# Fitting a helical minibinder to a thiol-disulfide isomerase

The surface we are covering belongs to a thiol-disulfide isomerase from Bacillales. It is largely hydrophobic: leucines and methionines from helices and loops lie alongside a tyrosine from a strand. Exposed loop backbone and a glutamate offer partners for polar side chains.

Target sequence: MNIKYYSRPGCGLCEEGIELLKIVQEDVPFTIEEINIETDDSLHERFMLMIPVVEKNGEIVQYGLLDYVTLLEGLAIEEG

Starting minibinder, 68 residues: GGHMSSKERKKELERELNRRFQEIMDDIVRRAAEIKAGDRKAWEEIMKEYDEMVENYEAAKEAILALN

Predicted complex (target, then binder):
């Protein structure tokens, strides 16, 4: 399972979110594709006030204020 | 039974904090999607709201983590 993590340099919530996501990764197998939204104008426009965004298979699992339980439940559902 | 560890209580408080601030963030995102390109004043105002929300969230989260 590959997930996309939309962020940008200097985003404090993004720095916290990636650390949290790596902790969830200890319990649920997935790979993380980190995407810097500043590299694409359409991504920047979509996500600049939403980051960090955790996306699985085109659907947003959680954005903004990420928490362990929501991420664990959202990413573990793929196994069900 | 009814006893919760300090760690479990902090997690409950963080979840409640995240829910409350996420509602604020959802509103900001919704309003930002309606801002027209070139509307500098509206964009500056909403970016300021976003920054203040993040600052307030971080301060509240740190206060929760500092609880005994």
């Amino acid at each position: 399972m590959n997930i996309k993590y939309y962020s940008r340099p200097g985003c404090g919530l993004c720095e916290e979110g990636i650390e949290l996501l790596k902790i969830v990764q200890e319990d649920v197998p997935f790979t993380i594709e980190e995407i810097n939204i500043e590299t694409d104008d359409s991504l920047h426009e979509r996500f600049m006030l939403m980051i960090p965004v955790v996306e699985k298979n085109g659907e947003i699992v959680q954005y903004g204020l990420l928490d362990y339980v929501t991420l664990l439940e959202g990413l573990a559902i793929e196994e069900g | 039974g009814g006893h919760m560890s300090s760690k479990e209580r902090k997690k409950e408080l963080e979840r409640e904090l995240n829910r409350r601030f996420q509602e604020i963030m959802d509103d900001i995102v919704r309003r930002a999607a309606e801002i027209k390109a070139g509307d500098r004043k509206a964009w500056e105002e909403i970016m300021k709201e976003y920054d203040e929300m993040v600052e307030n969230y971080e301060a509240a989260k740190e206060a929760i983590l500092a609880l005994n």

The binder lays two helices across this surface. On helix 1, N18 touches target L65 and hydrogen-bonds to the backbone of target L66, while Q22 bonds to the backbone of target L65. M25 rests on target M50, Y63 and G64, V29 meets target M50 and Y63, and D26 hydrogen-bonds to that same tyrosine. On helix 2, W43 and M47 cover target M48, Y50 covers target L49, Y57 spans target L13 and L65, and K61 forms a salt bridge with target E16.

All structures and binding outcomes here are computed predictions, with no experimental measurements behind them. Mutations are always in the binder, and each mutant is compared with the baseline, the best design so far.

## 1. M25R/A32F

If M25R/A32F is applied to the binder, predicted binding goes down. M25 normally lies against target M50, Y63 and G64, while A32, further along helix 1, grazes target L49. The mutant cannot be placed reliably on the target. A charge in a hydrophobic site or crowding by the new ring could be responsible. We keep the starting design.

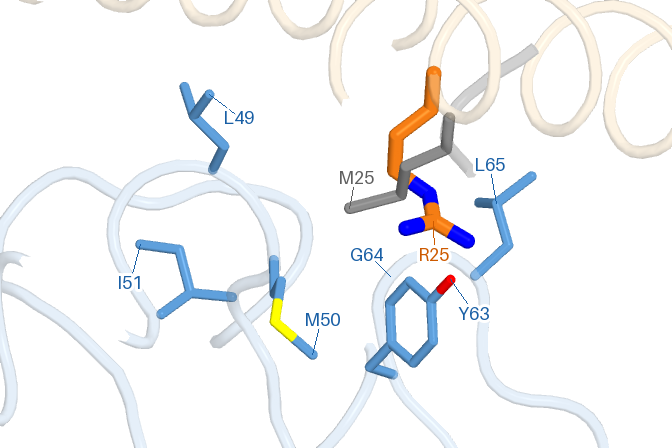
M25R near target M50, Y63 and G64, with the old side chain in gray, the new one in orange and target residues in blue. These views use one predicted model apiece and draw its polar contacts as dashes; a bond that most other predictions lack is treated as absent in the text.

## 2. Q22T/D26F

Q22T/D26F is worth a look, because it is predicted to impair binding. Both original side chains make hydrogen bonds, Q22 to the backbone of target L65 and D26 to target Y63. No dependable complex emerges, but threonine is probably too short for the first bond, and phenylalanine has no polar group for the second. The baseline stands.

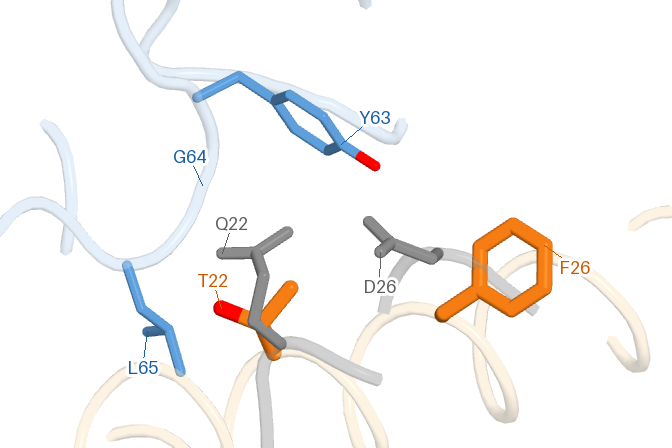
Q22T/D26F beside target Y63, G64 and L65.

## 3. H3N/E14L

Once H3N/E14L is introduced, the design is expected to bind neither more tightly nor more weakly. Position 3 is in the N-terminal loop and position 14 in helix 1. Neither makes lasting contact with the target before or after, which fits the flat result. Neither mutation is kept.

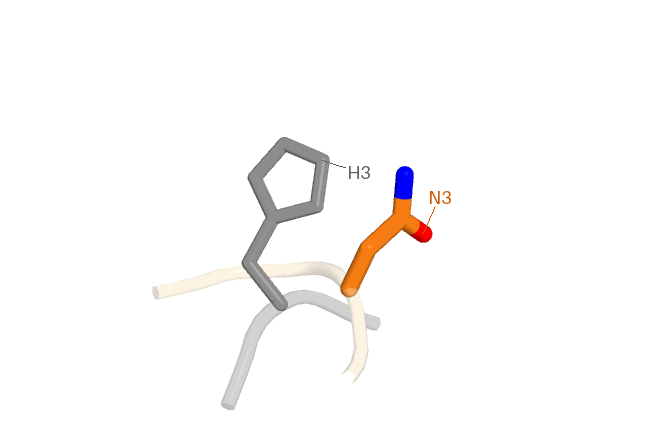
H3N, with no target residue near enough to be drawn.

## 4. I46A/E58Q

With I46A/E58Q applied, predicted binding stays about flat. On helix 2, alanine gives up the faint contact between I46 and target L49, while Q58 gains a hydrogen bond to target E16 that E58 lacked. These effects may cancel, or both may be small. The baseline is unchanged.

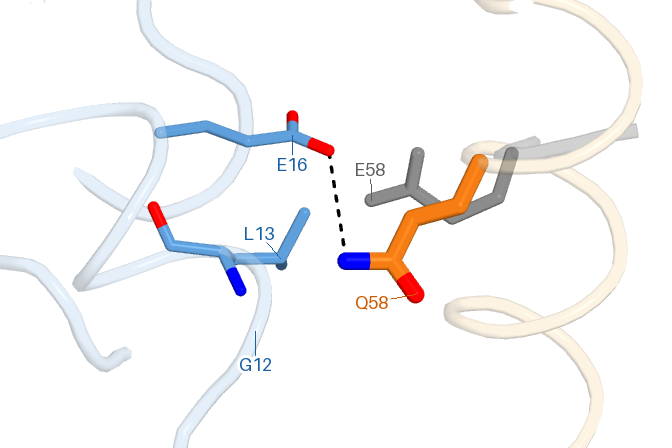
E58Q near target G12, L13 and E16.

## 5. S5T/F21T

S5T/F21T deserves a look, because it greatly improves predicted binding. Loop position 5 has no stable target contact as either residue. On helix 1, F21 only brushes target L65, whereas the smaller T21 packs against it. Binder Y57 also gains packing against target E16.

A plausible reading is that removing a bulky ring lets the helices seat better, although S5T is not tested separately. This mutant becomes the baseline.

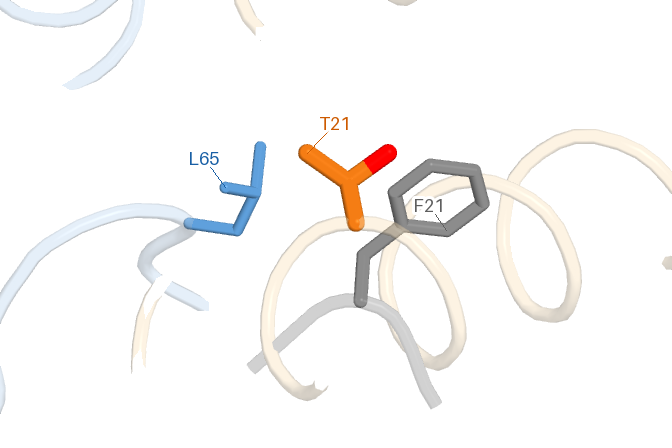
F21T beside target L65.

## 6. Q22Y/E58Y

Once Q22Y/E58Y is introduced, the design becomes a much weaker binder in the prediction. Q22 supplied a hydrogen bond to the backbone of target L65, and E58 hardly reached target G12. The mutant's position is too uncertain for its contacts to be read. Tyrosine may not fit where glutamine met the backbone, but either ring could contribute. Both are discarded.

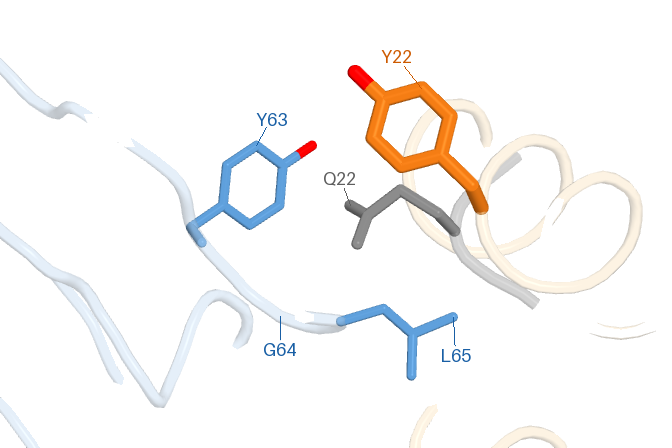
Q22Y with target Y63, G64 and L65.

## 7. M25H/E58Y

If we apply M25H/E58Y, binding is expected to fall. H25 still touches target M50 and Y63 and bonds to the backbone of target L49, but leaves target G64. Y58 packs against target G12, L13 and E16, hydrogen-bonding to the backbone of the first two and to the glutamate. Binder Y57, meanwhile, loses its packing on target E16.

Added hydrogen bonds need not pay off, perhaps because their polar groups must first shed water. We retain the baseline.

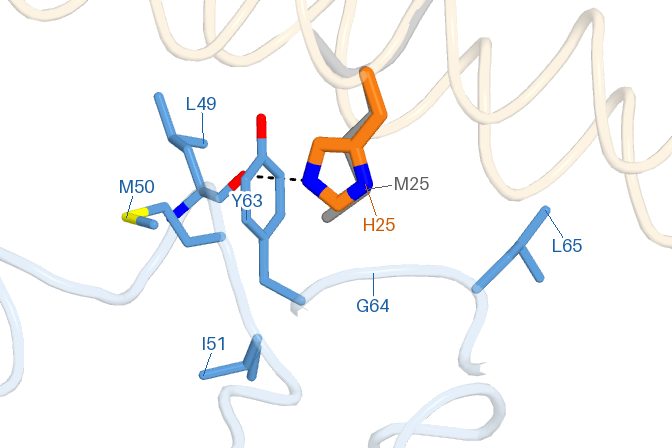
M25H among target L49, M50, Y63 and G64.

## 8. N18K/E58F

N18K/E58F merits attention, because it is predicted to improve binding. In the current baseline, N18 only packs against target L65. K18 keeps that contact and restores the hydrogen bond to the backbone of target L66 seen at the start. F58 covers target G12 and L13, where glutamate scarcely touched.

Lysine offers reach, and glycine's lack of a side chain leaves room for a flat hydrophobic ring, so either mutation may help. Both enter the baseline.

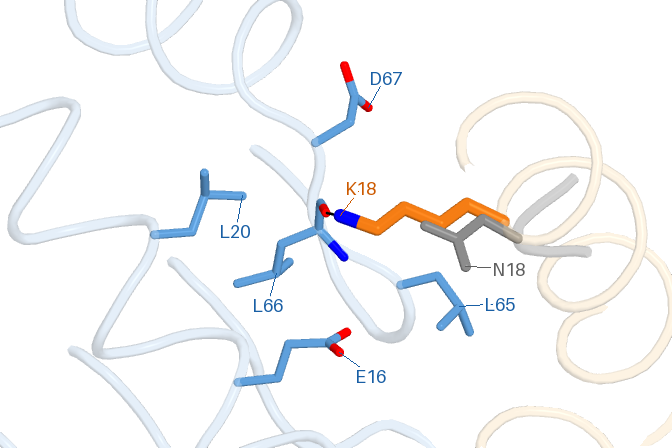
N18K near target E16, L65 and L66.

## 9. D26Q/Y57T

Once D26Q/Y57T is in place, predicted binding becomes far weaker. D26 hydrogen-bonded to target Y63, and Y57 lay across target L13, E16 and L65 while bonding to the glutamate. The mutant has no trustworthy bound arrangement. Threonine is unlikely to fill the tyrosine's space, and glutamine may misplace the bond at position 26. Neither is adopted.

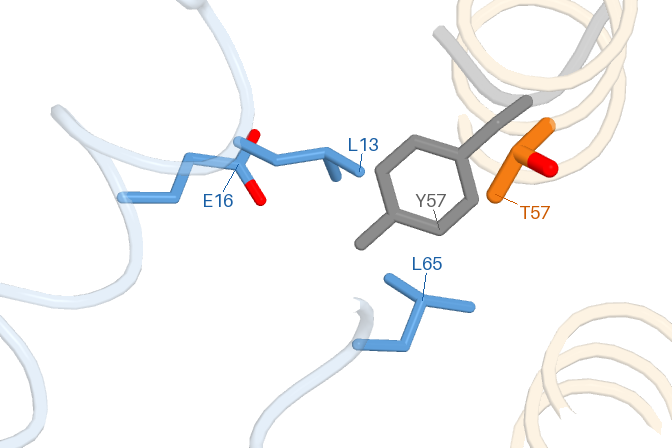
Y57T with target L13, E16 and L65.

## 10. T21Y/Y57L

If T21Y/Y57L is applied, predicted binding drops sharply. Y21 only skims target L65, as the original phenylalanine did. L57 still meets target L65, but loses the packing on target L13 and E16 and the hydrogen bond. This suggests that position 21 suits a small residue and position 57 a long aromatic with a polar tip. The baseline holds.

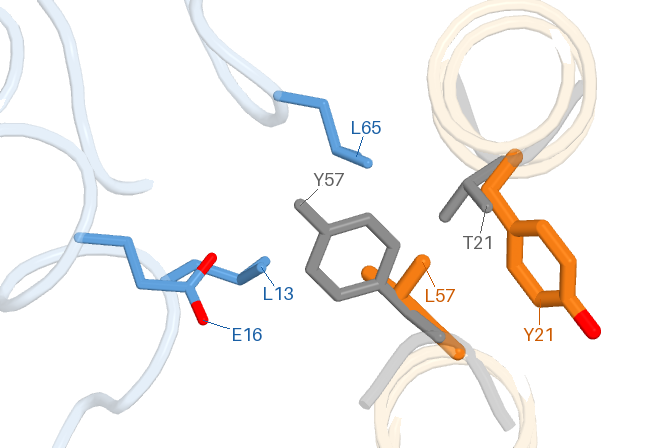
T21Y/Y57L around target L13, E16 and L65.

## 11. K18R/K61Y

K18R/K61Y is worth examining, because it impairs modelled binding. R18 preserves lysine's contacts and adds a salt bridge to target E16. Y61, however, gives up both the packing and the salt bridge that K61 made with that glutamate, and binder V29 slips off target L49. The new bridge apparently cannot make up for these losses, and the mutant is dropped.

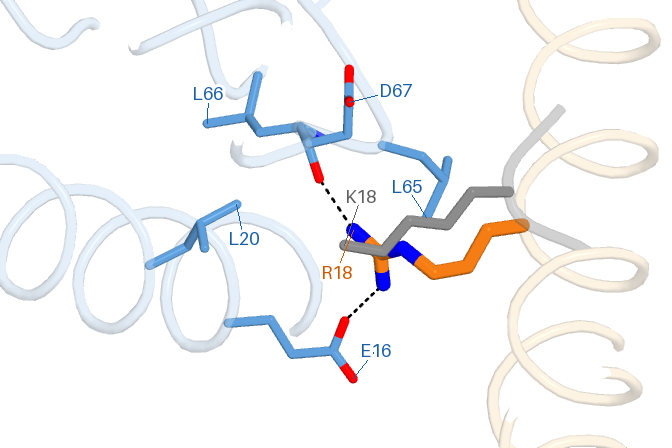
K18R beside target E16, L65 and L66.

## 12. Y50W/K61R

Once Y50W/K61R is introduced, we have a much weaker predicted binder. Y50 rested on target L49 and K61 paired with target E16. Both mutations look conservative, yet the mutant finds no convincing placement. The larger ring or the broader charged group may fit poorly, but there are no reliable contacts to say which. We keep the baseline.

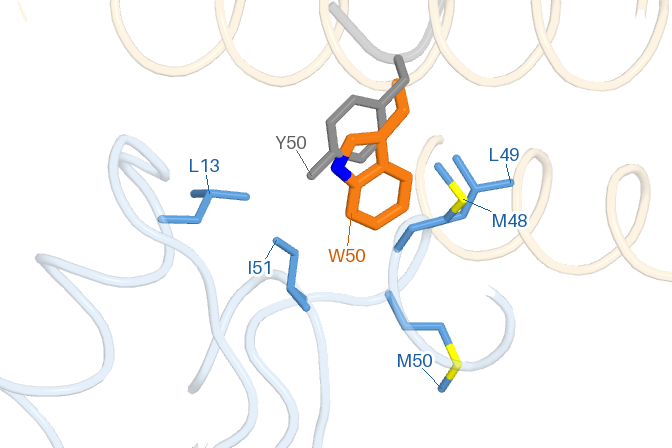
Y50W near target M48, L49, M50 and I51.

## 13. K18D/T21Y

If the binder receives K18D/T21Y, computed binding falls steeply. Both positions now barely reach target L65, and the bond to the backbone of target L66 disappears. Binder Y57 also loses its hold on target E16, and V29 its packing on target L49.

Aspartate is short, cannot donate lysine's hydrogen bond and may be repelled by target E16. A ring at position 21 again appears to seat poorly. Neither mutation is kept.

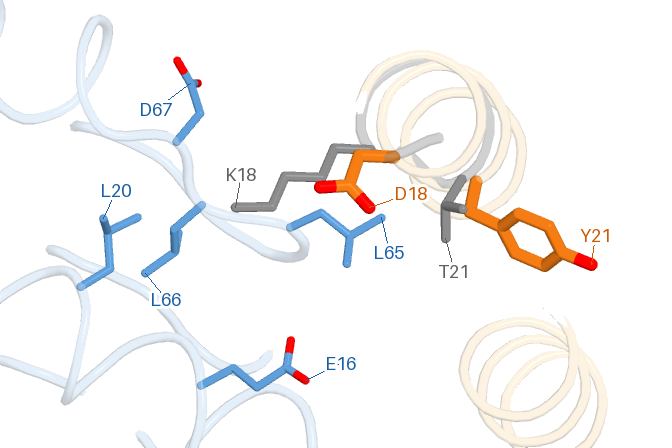
K18D/T21Y with target E16, L65 and L66.

## 14. D26E/V54S

D26E/V54S is instructive, because it lowers predicted affinity. E26 retains the charge but only grazes target Y63, without the hydrogen bond, suggesting that geometry matters here beyond charge. Position 54 on helix 2 remains at the fringe of target L13. Binder Y50 gains a bond to the backbone of target I51, while V29 loses its packing on target L49. The baseline stays.

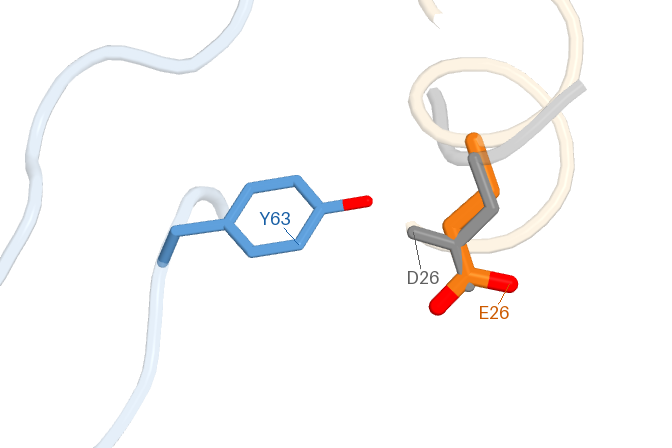
D26E beside target Y63.

## 15. H3N/V29I

Once H3N/V29I is introduced, the design is predicted to become a tighter binder. I29 packs on target L49 and M50, as valine does in the baseline. Around it, binder I46 gains packing on target L49, and M25 loses its packing on target M50.

H3N makes no steady contact and was part of a neutral mutant earlier, so isoleucine's extra carbon on this hydrophobic patch is the likelier cause, though it is not tested alone. Both mutations are carried forward.

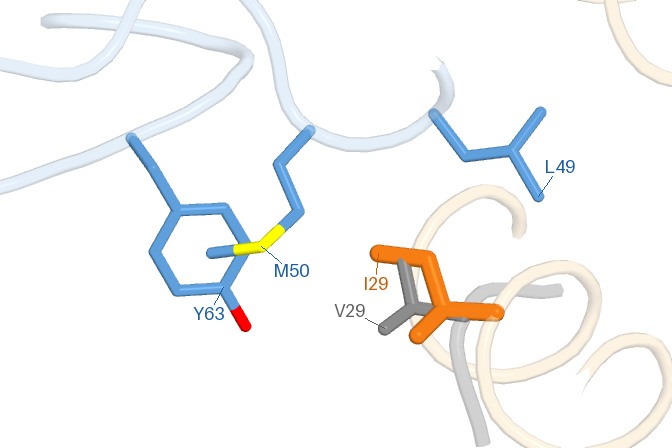
V29I with target L49, M50 and Y63.

## 16. K18R/D26R

If K18R/D26R is applied, binding is expected to go down substantially. R18 again adds a salt bridge to target E16 while keeping lysine's contacts, but R26 loses the hydrogen bond to target Y63. Binder I29 picks up that tyrosine, and M47 comes away from target L49. The lost bond is a reasonable suspect, although R18 may carry its own cost. We discard both.

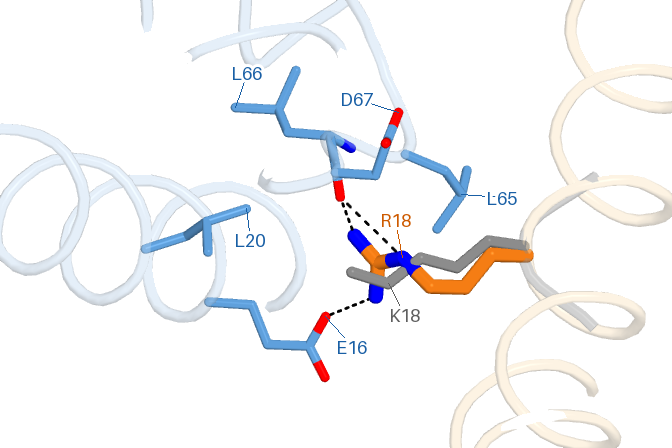
K18R near target E16, L20, L65 and L66.

## 17. M25F/F58L

M25F/F58L is worth a look, because it severely impairs predicted binding. M25 touched target Y63 and G64, and F25 extends this to target L13, L49, M50 and L65. Binder I29 shifts from target L49 to Y63, while L58 loses the hold that F58 had on target G12 and L13.

The rigid ring at position 25 may displace its neighbours, or the loss at position 58 may outweigh any gain. The baseline is unchanged.

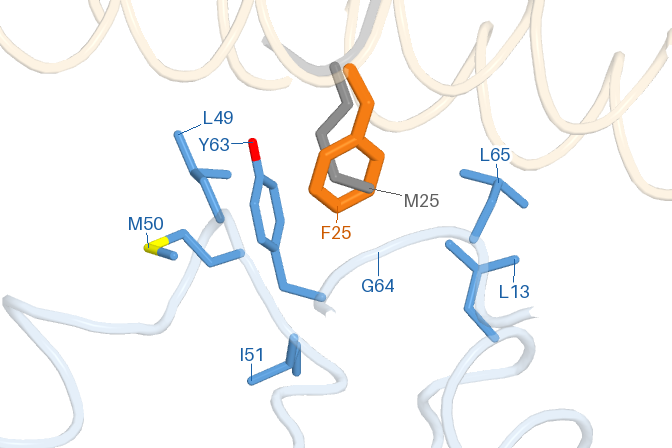
M25F among target L13, L49, M50, Y63, G64 and L65.

## 18. K18Y/Y57G

With K18Y/Y57G introduced, the design is computed to be a far weaker binder. Both K18 and Y57 pressed on target L65, with K18 also bonding to the backbone of target L66 and Y57 engaging target L13 and E16. How the mutant would sit is unresolved. Glycine removes the side chain at position 57 and may also loosen helix 2, while tyrosine may not reproduce lysine's bond. Neither is adopted.

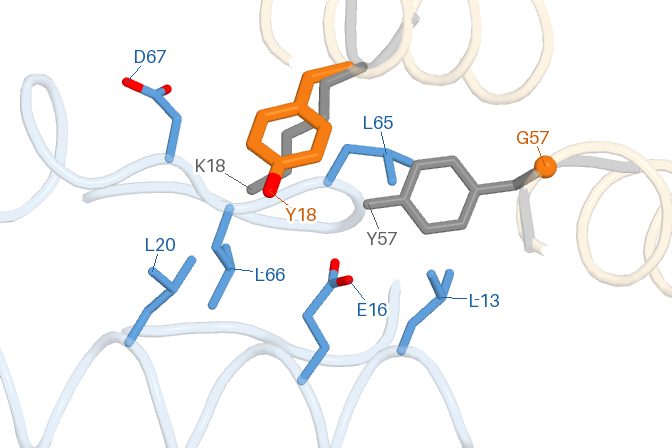
K18Y/Y57G laid onto the baseline's pose, with target L13, E16, L65 and L66.

## 19. K18N/Q22W

If K18N/Q22W is applied, predicted binding goes down by a large margin. N18 only brushes target L65 and lacks the bond to target L66. W22 packs against target Y63 and L65 but forfeits glutamine's backbone hydrogen bond. Added hydrophobic surface seems a poor substitute for bonds to this target loop. The baseline stands.

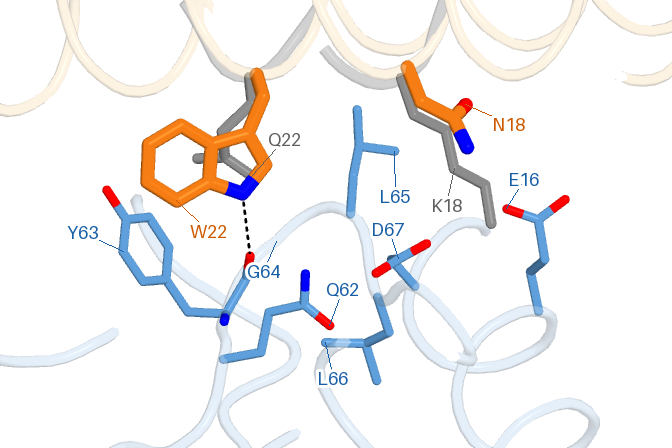
K18N/Q22W near target Y63, G64, L65 and L66.

## The resulting design and what the target wants

The best design is mutant 15, which carries H3N/S5T/N18K/F21T/V29I/E58F relative to the start. It is predicted to bind far better than the starting design, and its interface is modelled with confidence.

Final sequence: GGNMTSKERKKELERELKRRTQEIMDDIIRRAAEIKAGDRKAWEEIMKEYDEMVENYFAAKEAILALN

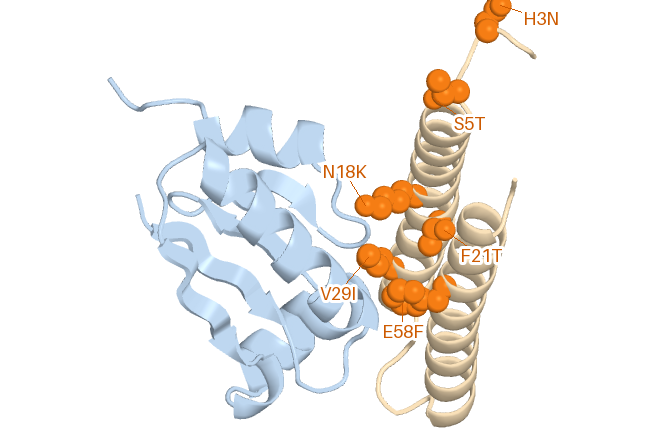
The whole final complex, with the target in pale blue, the binder in pale orange and side chains that differ from the start as orange spheres.

Because the mutations come in pairs, preferences at single positions remain inferences. On helix 1, the predictions favor precisely placed polar groups: lysine at 18 and glutamine at 22 for the backbone of target L66 and L65, and aspartate at 26 for target Y63. Among these they favor modestly sized packing residues: threonine at 21 against target L65, flexible methionine at 25 over target Y63 and G64, and isoleucine at 29 on target L49 and M50.

On helix 2, the favored design covers the patch formed by target M48 and L49 with hydrophobic W43, I46, M47 and Y50. It uses tyrosine at 57 to span target L13, E16 and L65, phenylalanine at 58 to cover target G12 and L13, and lysine at 61 to pair with target E16.

The predictions argue against aromatic rings at binder positions 21, 22 and 25, a charge at 25, anything smaller than tyrosine at 57, and replacing the hydrogen-bonding residues at 22 and 26. Even conservative swaps at 18, 26, 50 and 61 accompany losses. Overall, they favor refining the hydrophobic fit while preserving the existing hydrogen bonds and salt bridge.